# Mutations in a nanobody directed at a bacterial acylphosphatase

The target was a bacterial acylphosphatase.

Target sequence: MTTVRILISGFVQGVGFRHFIKSNAQSLNLTGWVKNIPGGNVEANIQGDEKNIESLIALCKKGPFLSEVENIEVEKNNDSERFDKFEILK

Starting nanobody, numbered sequentially like the target: QVQLQESGGGLVQAGGSLRLSCAASGRSISTYDMGWFRQAPGKEREFVAAISSDGIVTKYVDSVKGRFTISRDNSKNTVYLEMNSLKPEDTAVYYCGAGHFLYMYDVKLSEVAYWGQGTQVTVSS

Predicted complex (target, then binder):
Amino acid sequence: MTTVRILISGFVQGVGFRHFIKSNAQSLNLTGWVKNIPGGNVEANIQGDEKNIESLIALCKKGPFLSEVENIEVEKNNDSERFDKFEILK
Amino acid sequence: QVQLQESGGGLVQAGGSLRLSCAASGRSISTYDMGWFRQAPGKEREFVAAISSDGIVTKYVDSVKGRFTISRDNSKNTVYLEMNSLKPEDTAVYYCGAGHFLYMYDVKLSEVAYWGQGTQVTVSS
Repeated sequence: MTTVRILISGFVQGVGFRHFIKSNAQSLNLTGWVKNIPGGNVEANIQGDEKNIESLIALCKKGPFLSEVENIEVEKNNDSERFDKFEILK
Repeated sequence: QVQLQESGGGLVQAGGSLRLSCAASGRSISTYDMGWFRQAPGKEREFVAAISSDGIVTKYVDSVKGRFTISRDNSKNTVYLEMNSLKPEDTAVYYCGAGHFLYMYDVKLSEVAYWGQGTQVTVSS
């Protein structure tokens, strides 16, 4: 059980990125959340199996059809909070 | 084989900036994760920043977030570390590393395959 926070930058808001992340997270049995943040970036907090987290982030490199991903900054989240589902927060 | 050579270190006042470069030779770095690591006197080598082979994924140690930026230029076979708002605690020998060591959940130093010889960064108060 690992929690990872990511910040996705580029042309990533308004292109279905949050739904793309939620759908793939659910398929990979990952929990947490995703939201748009001021400045045009997408932030996600992803909890679950390490290999499945790697798979989700690999999918995020491509993103949904209309997106252009420039960077994904990754950090380990040491917060002890547990999530039972994957939610869009904004 | 990959040979790595760091440059750009030196003495700088607190609050200053430096730009480190790591030039690679022998082989293209386009398939490697690249990273910056540092070792202060009496301490073990620690992770500072890493960038994936395609340049998209980056990771930083908490103490440098917002101050340091890693980048790479595969056409020049070079990786960079922009260091801003330097603090005396950043004083160390900085090493460039290449390999397949960058995981989203961790940076595995034992999986760095190639190391540079290091460049000294000294930040005076």

All structures and binding outcomes were predictions from computer-generated interfaces, not measurements.

## Y105F

Y105F likely bound more loosely than the starting design, which remained the incumbent. In the binder's CDR3, Tyr105 had rested against the target's helical Glu50 and Glu54. Phenylalanine also reached target Val4 and Ile53, so the contacts did not explain the loss.

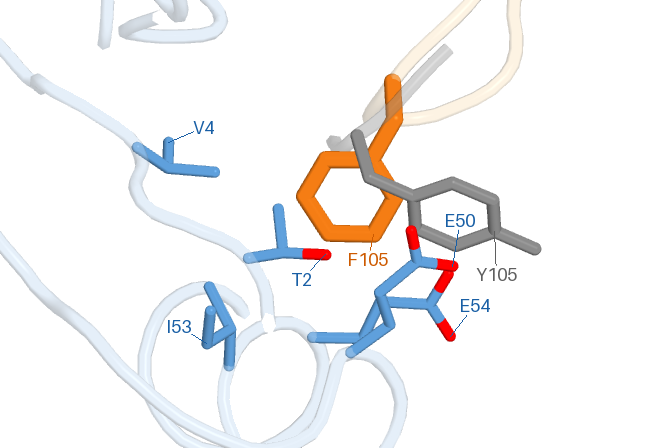
Y105F beside target Thr2, Val4, Glu50, Ile53 and Glu54, with the old side chain gray, the new one orange and target residues blue. Dashes in these pictures mark polar contacts in a single prediction; only those that persist from model to model count as bonds in the text.

## Y103F

With the incumbent as baseline, Y103F raised predicted affinity and was carried forward. This CDR3 residue stayed peripheral, grazing target Glu54 as tyrosine and Val74 as phenylalanine. The benefit may have been indirect: binder Met104 now reached the target's hydrophobic Val4 and Ile53, and binder Val57 met target Lys61.

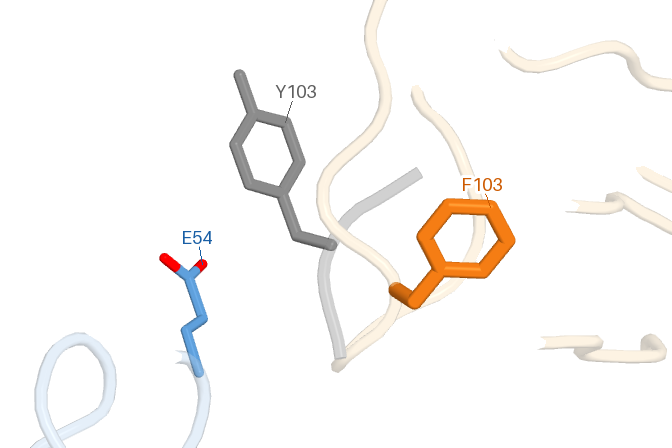
Y103F with target Glu54.

## M104N

Against the incumbent, M104N likely lost on binding by a wide margin. Methionine had lain against target Val4, Glu50, Ile53 and Glu54. Asparagine hydrogen-bonded to Glu54 and the Glu50 backbone but gave up both hydrophobic partners. Polar bonds, which compete with water, apparently could not replace that nonpolar contact.

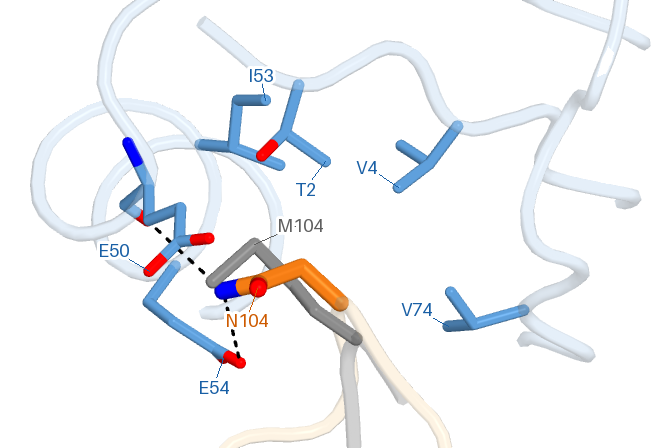
M104N among target Thr2, Val4, Glu50, Ile53, Glu54 and Val74.

## Y105W

Y105W lowered the computed affinity and was discarded. Tyr105 had no stable partner in this incumbent, whereas tryptophan reached target Val4, Glu54, Ile57 and Val74. However, binder Met104 lost target Val4 and Ile53, and binder Val57 lost target Lys61. The indole may have competed with methionine for the same patch.

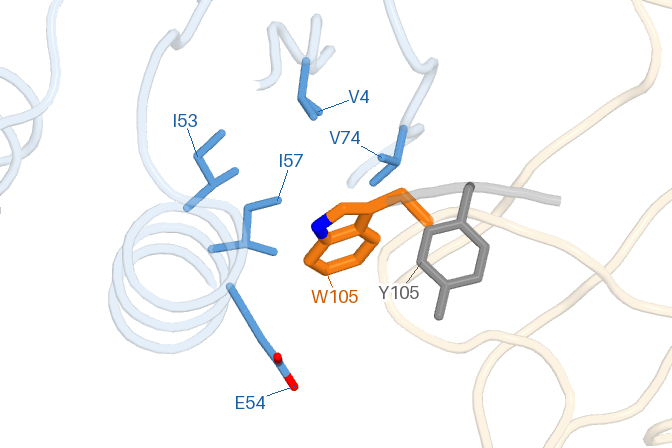
Y105W with target Val4, Ile53, Glu54, Ile57 and Val74.

## I56P+L102Y

In the model, I56P+L102Y appeared to leave the binder far worse at binding. In CDR2, Ile56 had touched target Lys61, Asn71 and Ile72, with backbone hydrogen bonds to the last two. Proline, which lacks an amide hydrogen, kept the Ile72 bond and Lys61 contact but lost Asn71. In CDR3, Tyr102 hydrogen-bonded to target Glu50 and Glu54, where leucine had only brushed Glu54, while binder Met104 lost target Val4 and Glu50. Proline was a plausible cause but was not tested alone.

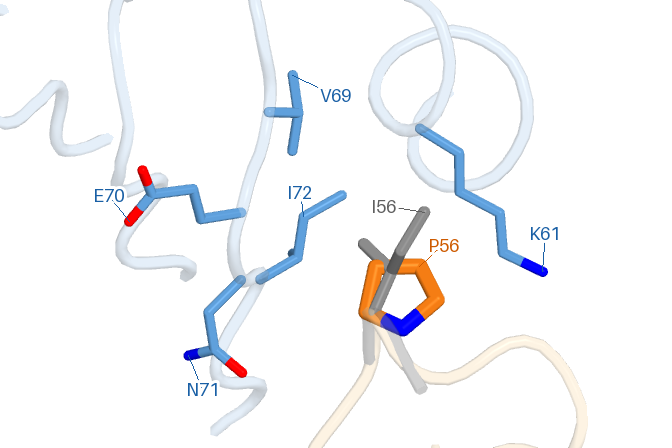
I56P with target Lys61, Val69, Glu70, Asn71 and Ile72.

## M104L

Introducing M104L increased predicted affinity, giving a new incumbent that also carried Y103F. Leucine kept target Val4, Glu50 and Glu54, though not Ile53, and binder Tyr105 gained a hydrogen bond to target Thr2. The less flexible hydrophobic side chain may have preserved nonpolar contact while letting its neighbor settle.

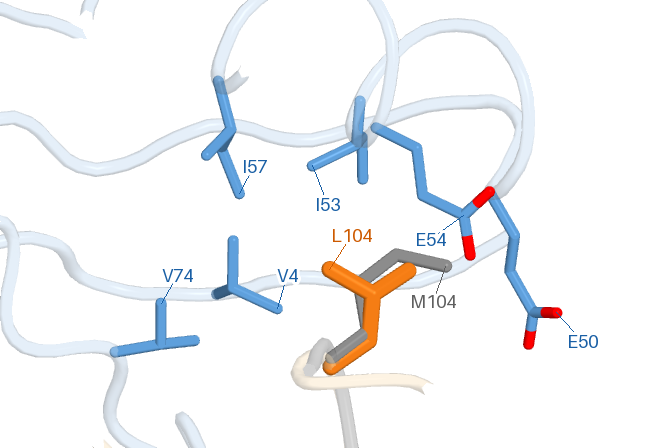
M104L among target Val4, Glu50, Ile53, Glu54, Ile57 and Val74.

## T58Y

The T58Y variant likely bound far more loosely than the incumbent. In CDR2, Thr58 had hydrogen-bonded to target Asn71 while its backbone paired with Ile72 and Val74, like adjacent strands in a sheet. Tyrosine kept the pairing but merely leaned on Asn71. Although other contacts formed, binder Ile56 lost its bond to Asn71, Tyr60 left target Glu73 and Leu104 left target Val4. The ring seemed to suit this strand edge less than a small hydroxyl side chain.

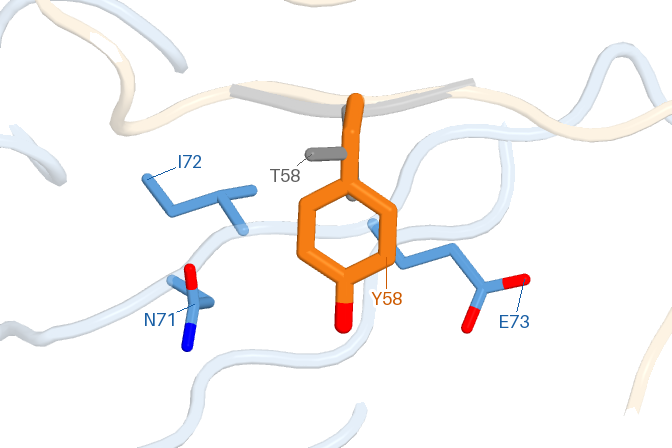
T58Y beside target Asn71, Ile72 and Glu73.

## D54A

Relative to the incumbent, D54A sharply lowered predicted affinity. The binder's Asp54, in CDR2, had formed a salt bridge with target Lys61, which alanine cannot do. The variant could not be placed reliably on the target, suggesting that this charge pair helped anchor the loop.

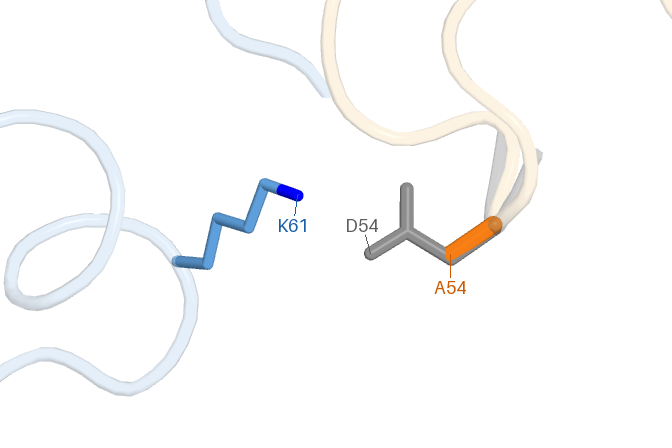
D54A, laid onto the earlier design's pose, with target Lys61.

## V57F

Against the incumbent, V57F likely lost heavily on binding. The binder's CDR2 valine had only skimmed target Ile57, Lys61, Asn71, Ile72 and Val74. Phenylalanine pressed against Ile57, Lys61 and Ile72, but binder Ile56 lost side-chain contact with target Asn71, and Tyr105 lost its bond to target Thr2. The added bulk probably disturbed the surrounding fit.

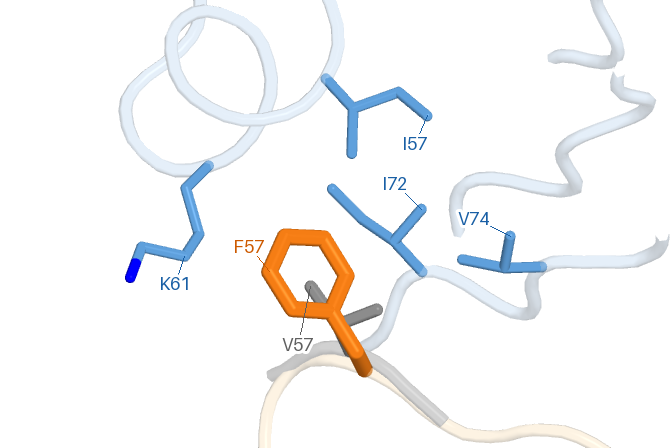
V57F with target Ile57, Lys61, Ile72 and Val74.

## L102G+L104M

L102G+L104M reduced the computed affinity. Glycine gave up leucine's faint contact with target Glu54, while the restored methionine lay against target Ile53, Glu54 and Ile57 instead of Val4, Glu50 and Glu54. The result agreed with the earlier preference for Leu104, although glycine may also have loosened CDR3.

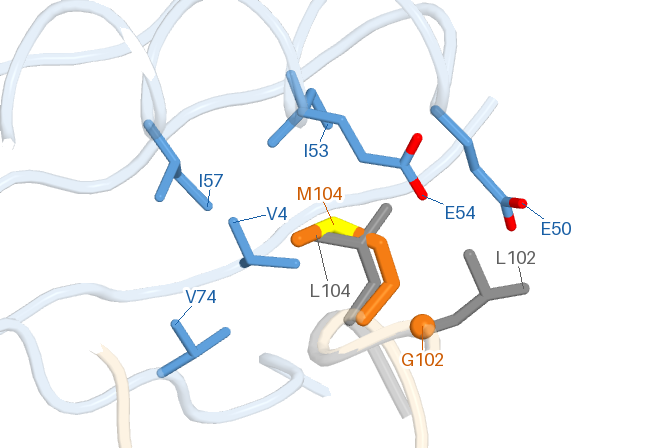
L102G+L104M with target Val4, Glu50, Ile53, Glu54, Ile57 and Val74.

## T58D

In the model, T58D appeared to leave the binder much worse at binding, and no dependable arrangement of the complex emerged. Aspartate replaced the hydroxyl that had bonded to target Asn71 and brought negative charge to a strand bearing target Glu73. Like tyrosine, it also lacked threonine's β-branching, which favors an extended backbone. Any of these could have mattered.

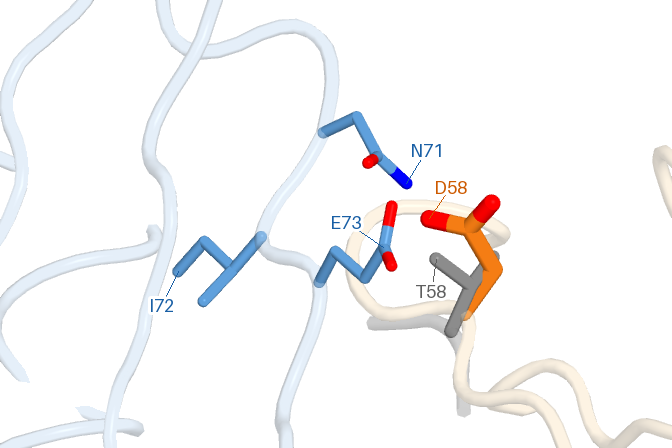
T58D, laid onto the earlier design's pose, with target Asn71, Ile72 and Glu73.

## V57L

Introducing V57L greatly decreased predicted affinity. Leucine made firmer contact than valine with target Lys61, Ile72 and Val74, while the binder's framework Lys65 lost close packing with target Glu75. Together with V57F, this suggested that the position needed a compact, β-branched residue more than extra contact.

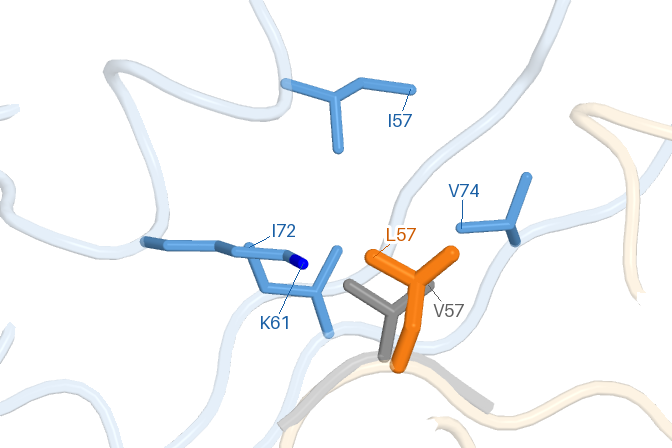
V57L with target Ile57, Lys61, Ile72 and Val74.

## L102Y

L102Y likely bound on a par with the incumbent and was not retained. Tyrosine, like leucine, only grazed target Glu54. Binder Val57 and Lys59 gained target Val74, and Phe103 gained target Glu50, but Leu104 lost target Val4, Glu50 and Glu54, so the changes may have cancelled. The tie cast further suspicion on proline in I56P+L102Y, though that variant had carried Met104.

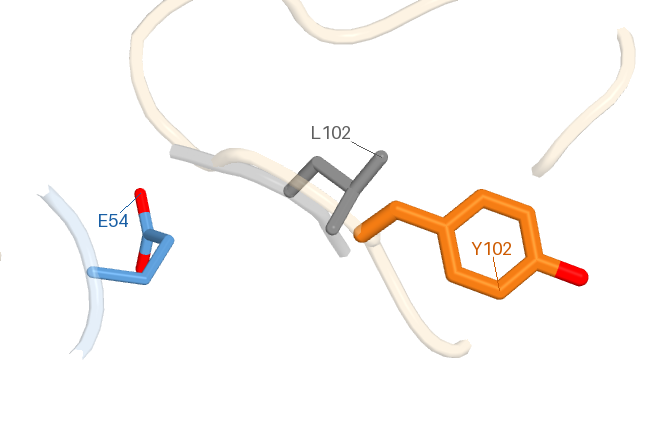
L102Y with target Glu54.

## L104D+Y105K

Measured against the incumbent's prediction, L104D+Y105K lowered affinity steeply and yielded no credible binding geometry. It removed both Leu104's contacts with target Val4, Glu50 and Glu54 and Tyr105's hydrogen bonds to target Thr2 and Glu50. Aspartate may have been repelled by the glutamates, and neither charged residue suited the nonpolar patch, but their effects could not be separated.

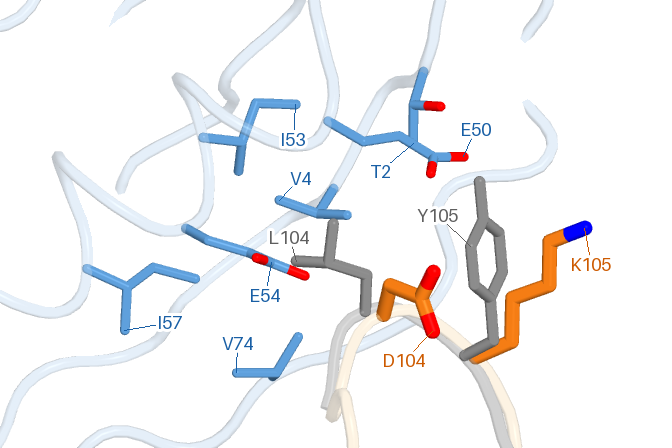
L104D+Y105K, laid onto the earlier design's pose, with target Thr2, Val4, Glu50, Ile53, Glu54, Ile57 and Val74.

## I56W

Against the incumbent, I56W likely lost badly on binding. Tryptophan retained the contact with target Lys61 and the backbone bond to Ile72, but lost isoleucine's side-chain contacts with target Asn71 and Ile72 and its backbone bond to Asn71. Proline had lost the same interactions, suggesting that isoleucine's shape held this part of CDR2 against the strand.

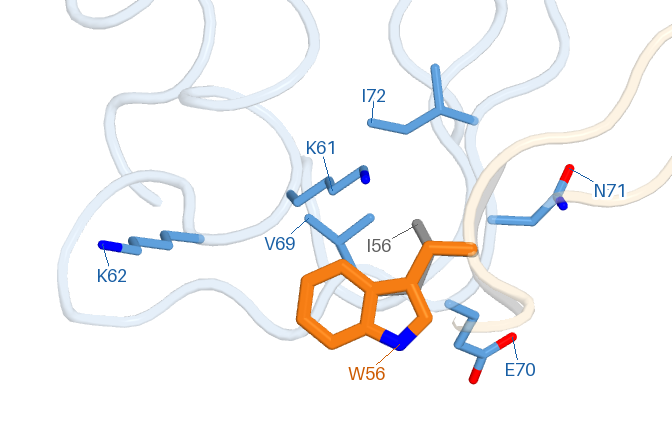
I56W with target Lys61, Lys62, Val69, Glu70, Asn71 and Ile72.

## L102R+Y105W

L102R+Y105W raised the computed affinity and became the incumbent. Tryptophan gave up tyrosine's bond to target Thr2, kept one to Glu50, and spread across target Val4, Glu50, Ile53, Glu54, Ile57, Val74 and Lys76. Arg102 traded leucine's slight touch on target Glu54 for a place near the like-charged target Lys51, no obvious advantage. As with L102Y, binder Leu104 withdrew while Val57, Lys59 and Phe103 gained contacts.

Y105W had lowered predicted affinity alongside Leu102 and Met104. Here the indole may have had the patch to itself, but neither mutation was tested alone in this background.

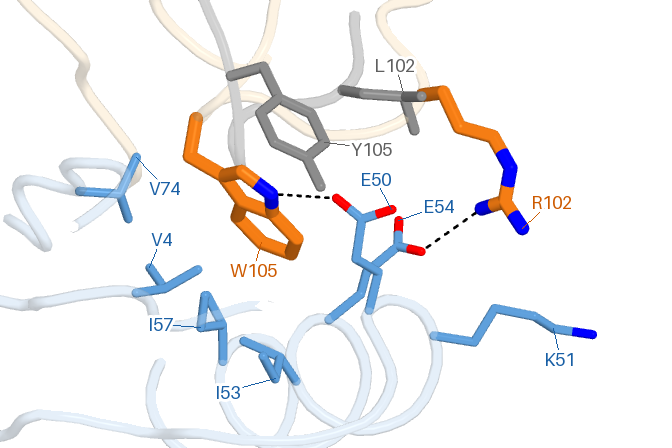
L102R+Y105W with target Val4, Glu50, Lys51, Ile53, Glu54, Ile57 and Val74.

## What the target wants from a binder

The best design carried L102R+Y103F+M104L+Y105W. It was predicted to bind far better than the starting nanobody, through a confidently modelled interface.

Final sequence: QVQLQESGGGLVQAGGSLRLSCAASGRSISTYDMGWFRQAPGKEREFVAAISSDGIVTKYVDSVKGRFTISRDNSKNTVYLEMNSLKPEDTAVYYCGAGHFRFLWDVKLSEVAYWGQGTQVTVSS

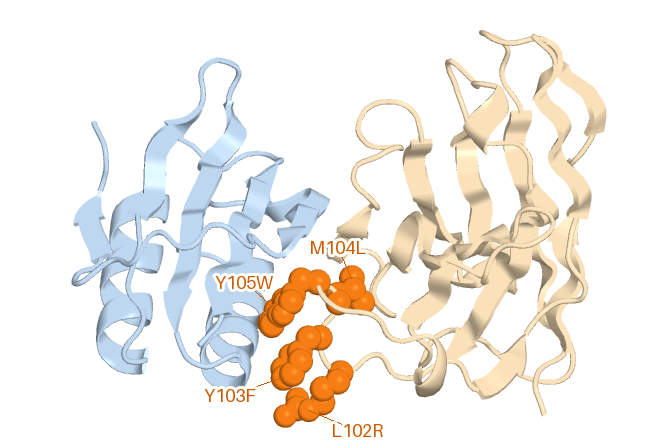
The whole final complex, with the target pale blue, the binder pale orange and side chains that differ from the start as orange spheres.

The predictions favored preserving CDR2, whose backbone paired with the target strand at Ile72 and Val74. Binder Asp54 supplied a negative charge for target Lys61, Ile56 and Val57 supplied compact branched side chains, and Thr58 offered a hydroxyl to target Asn71. Every variant altering these positions fared far worse in the model, which argued against added bulk, proline, removing the charge at 54 or adding one at 58. Framework Tyr60 and Lys65, never mutated, met target Glu73 and Glu75.

In CDR3, the predictions favored hydrophobic coverage of target Val4, Ile53, Ile57 and Val74, with aromatic contact along Glu50 and Glu54. That meant phenylalanine at binder position 103, leucine rather than methionine or a small polar residue at 104, and tryptophan at 105, though only in the company of Arg102 and Leu104. Position 102 appeared more tolerant. Extra contacts alone were a poor guide, especially when they came at a neighbor's expense.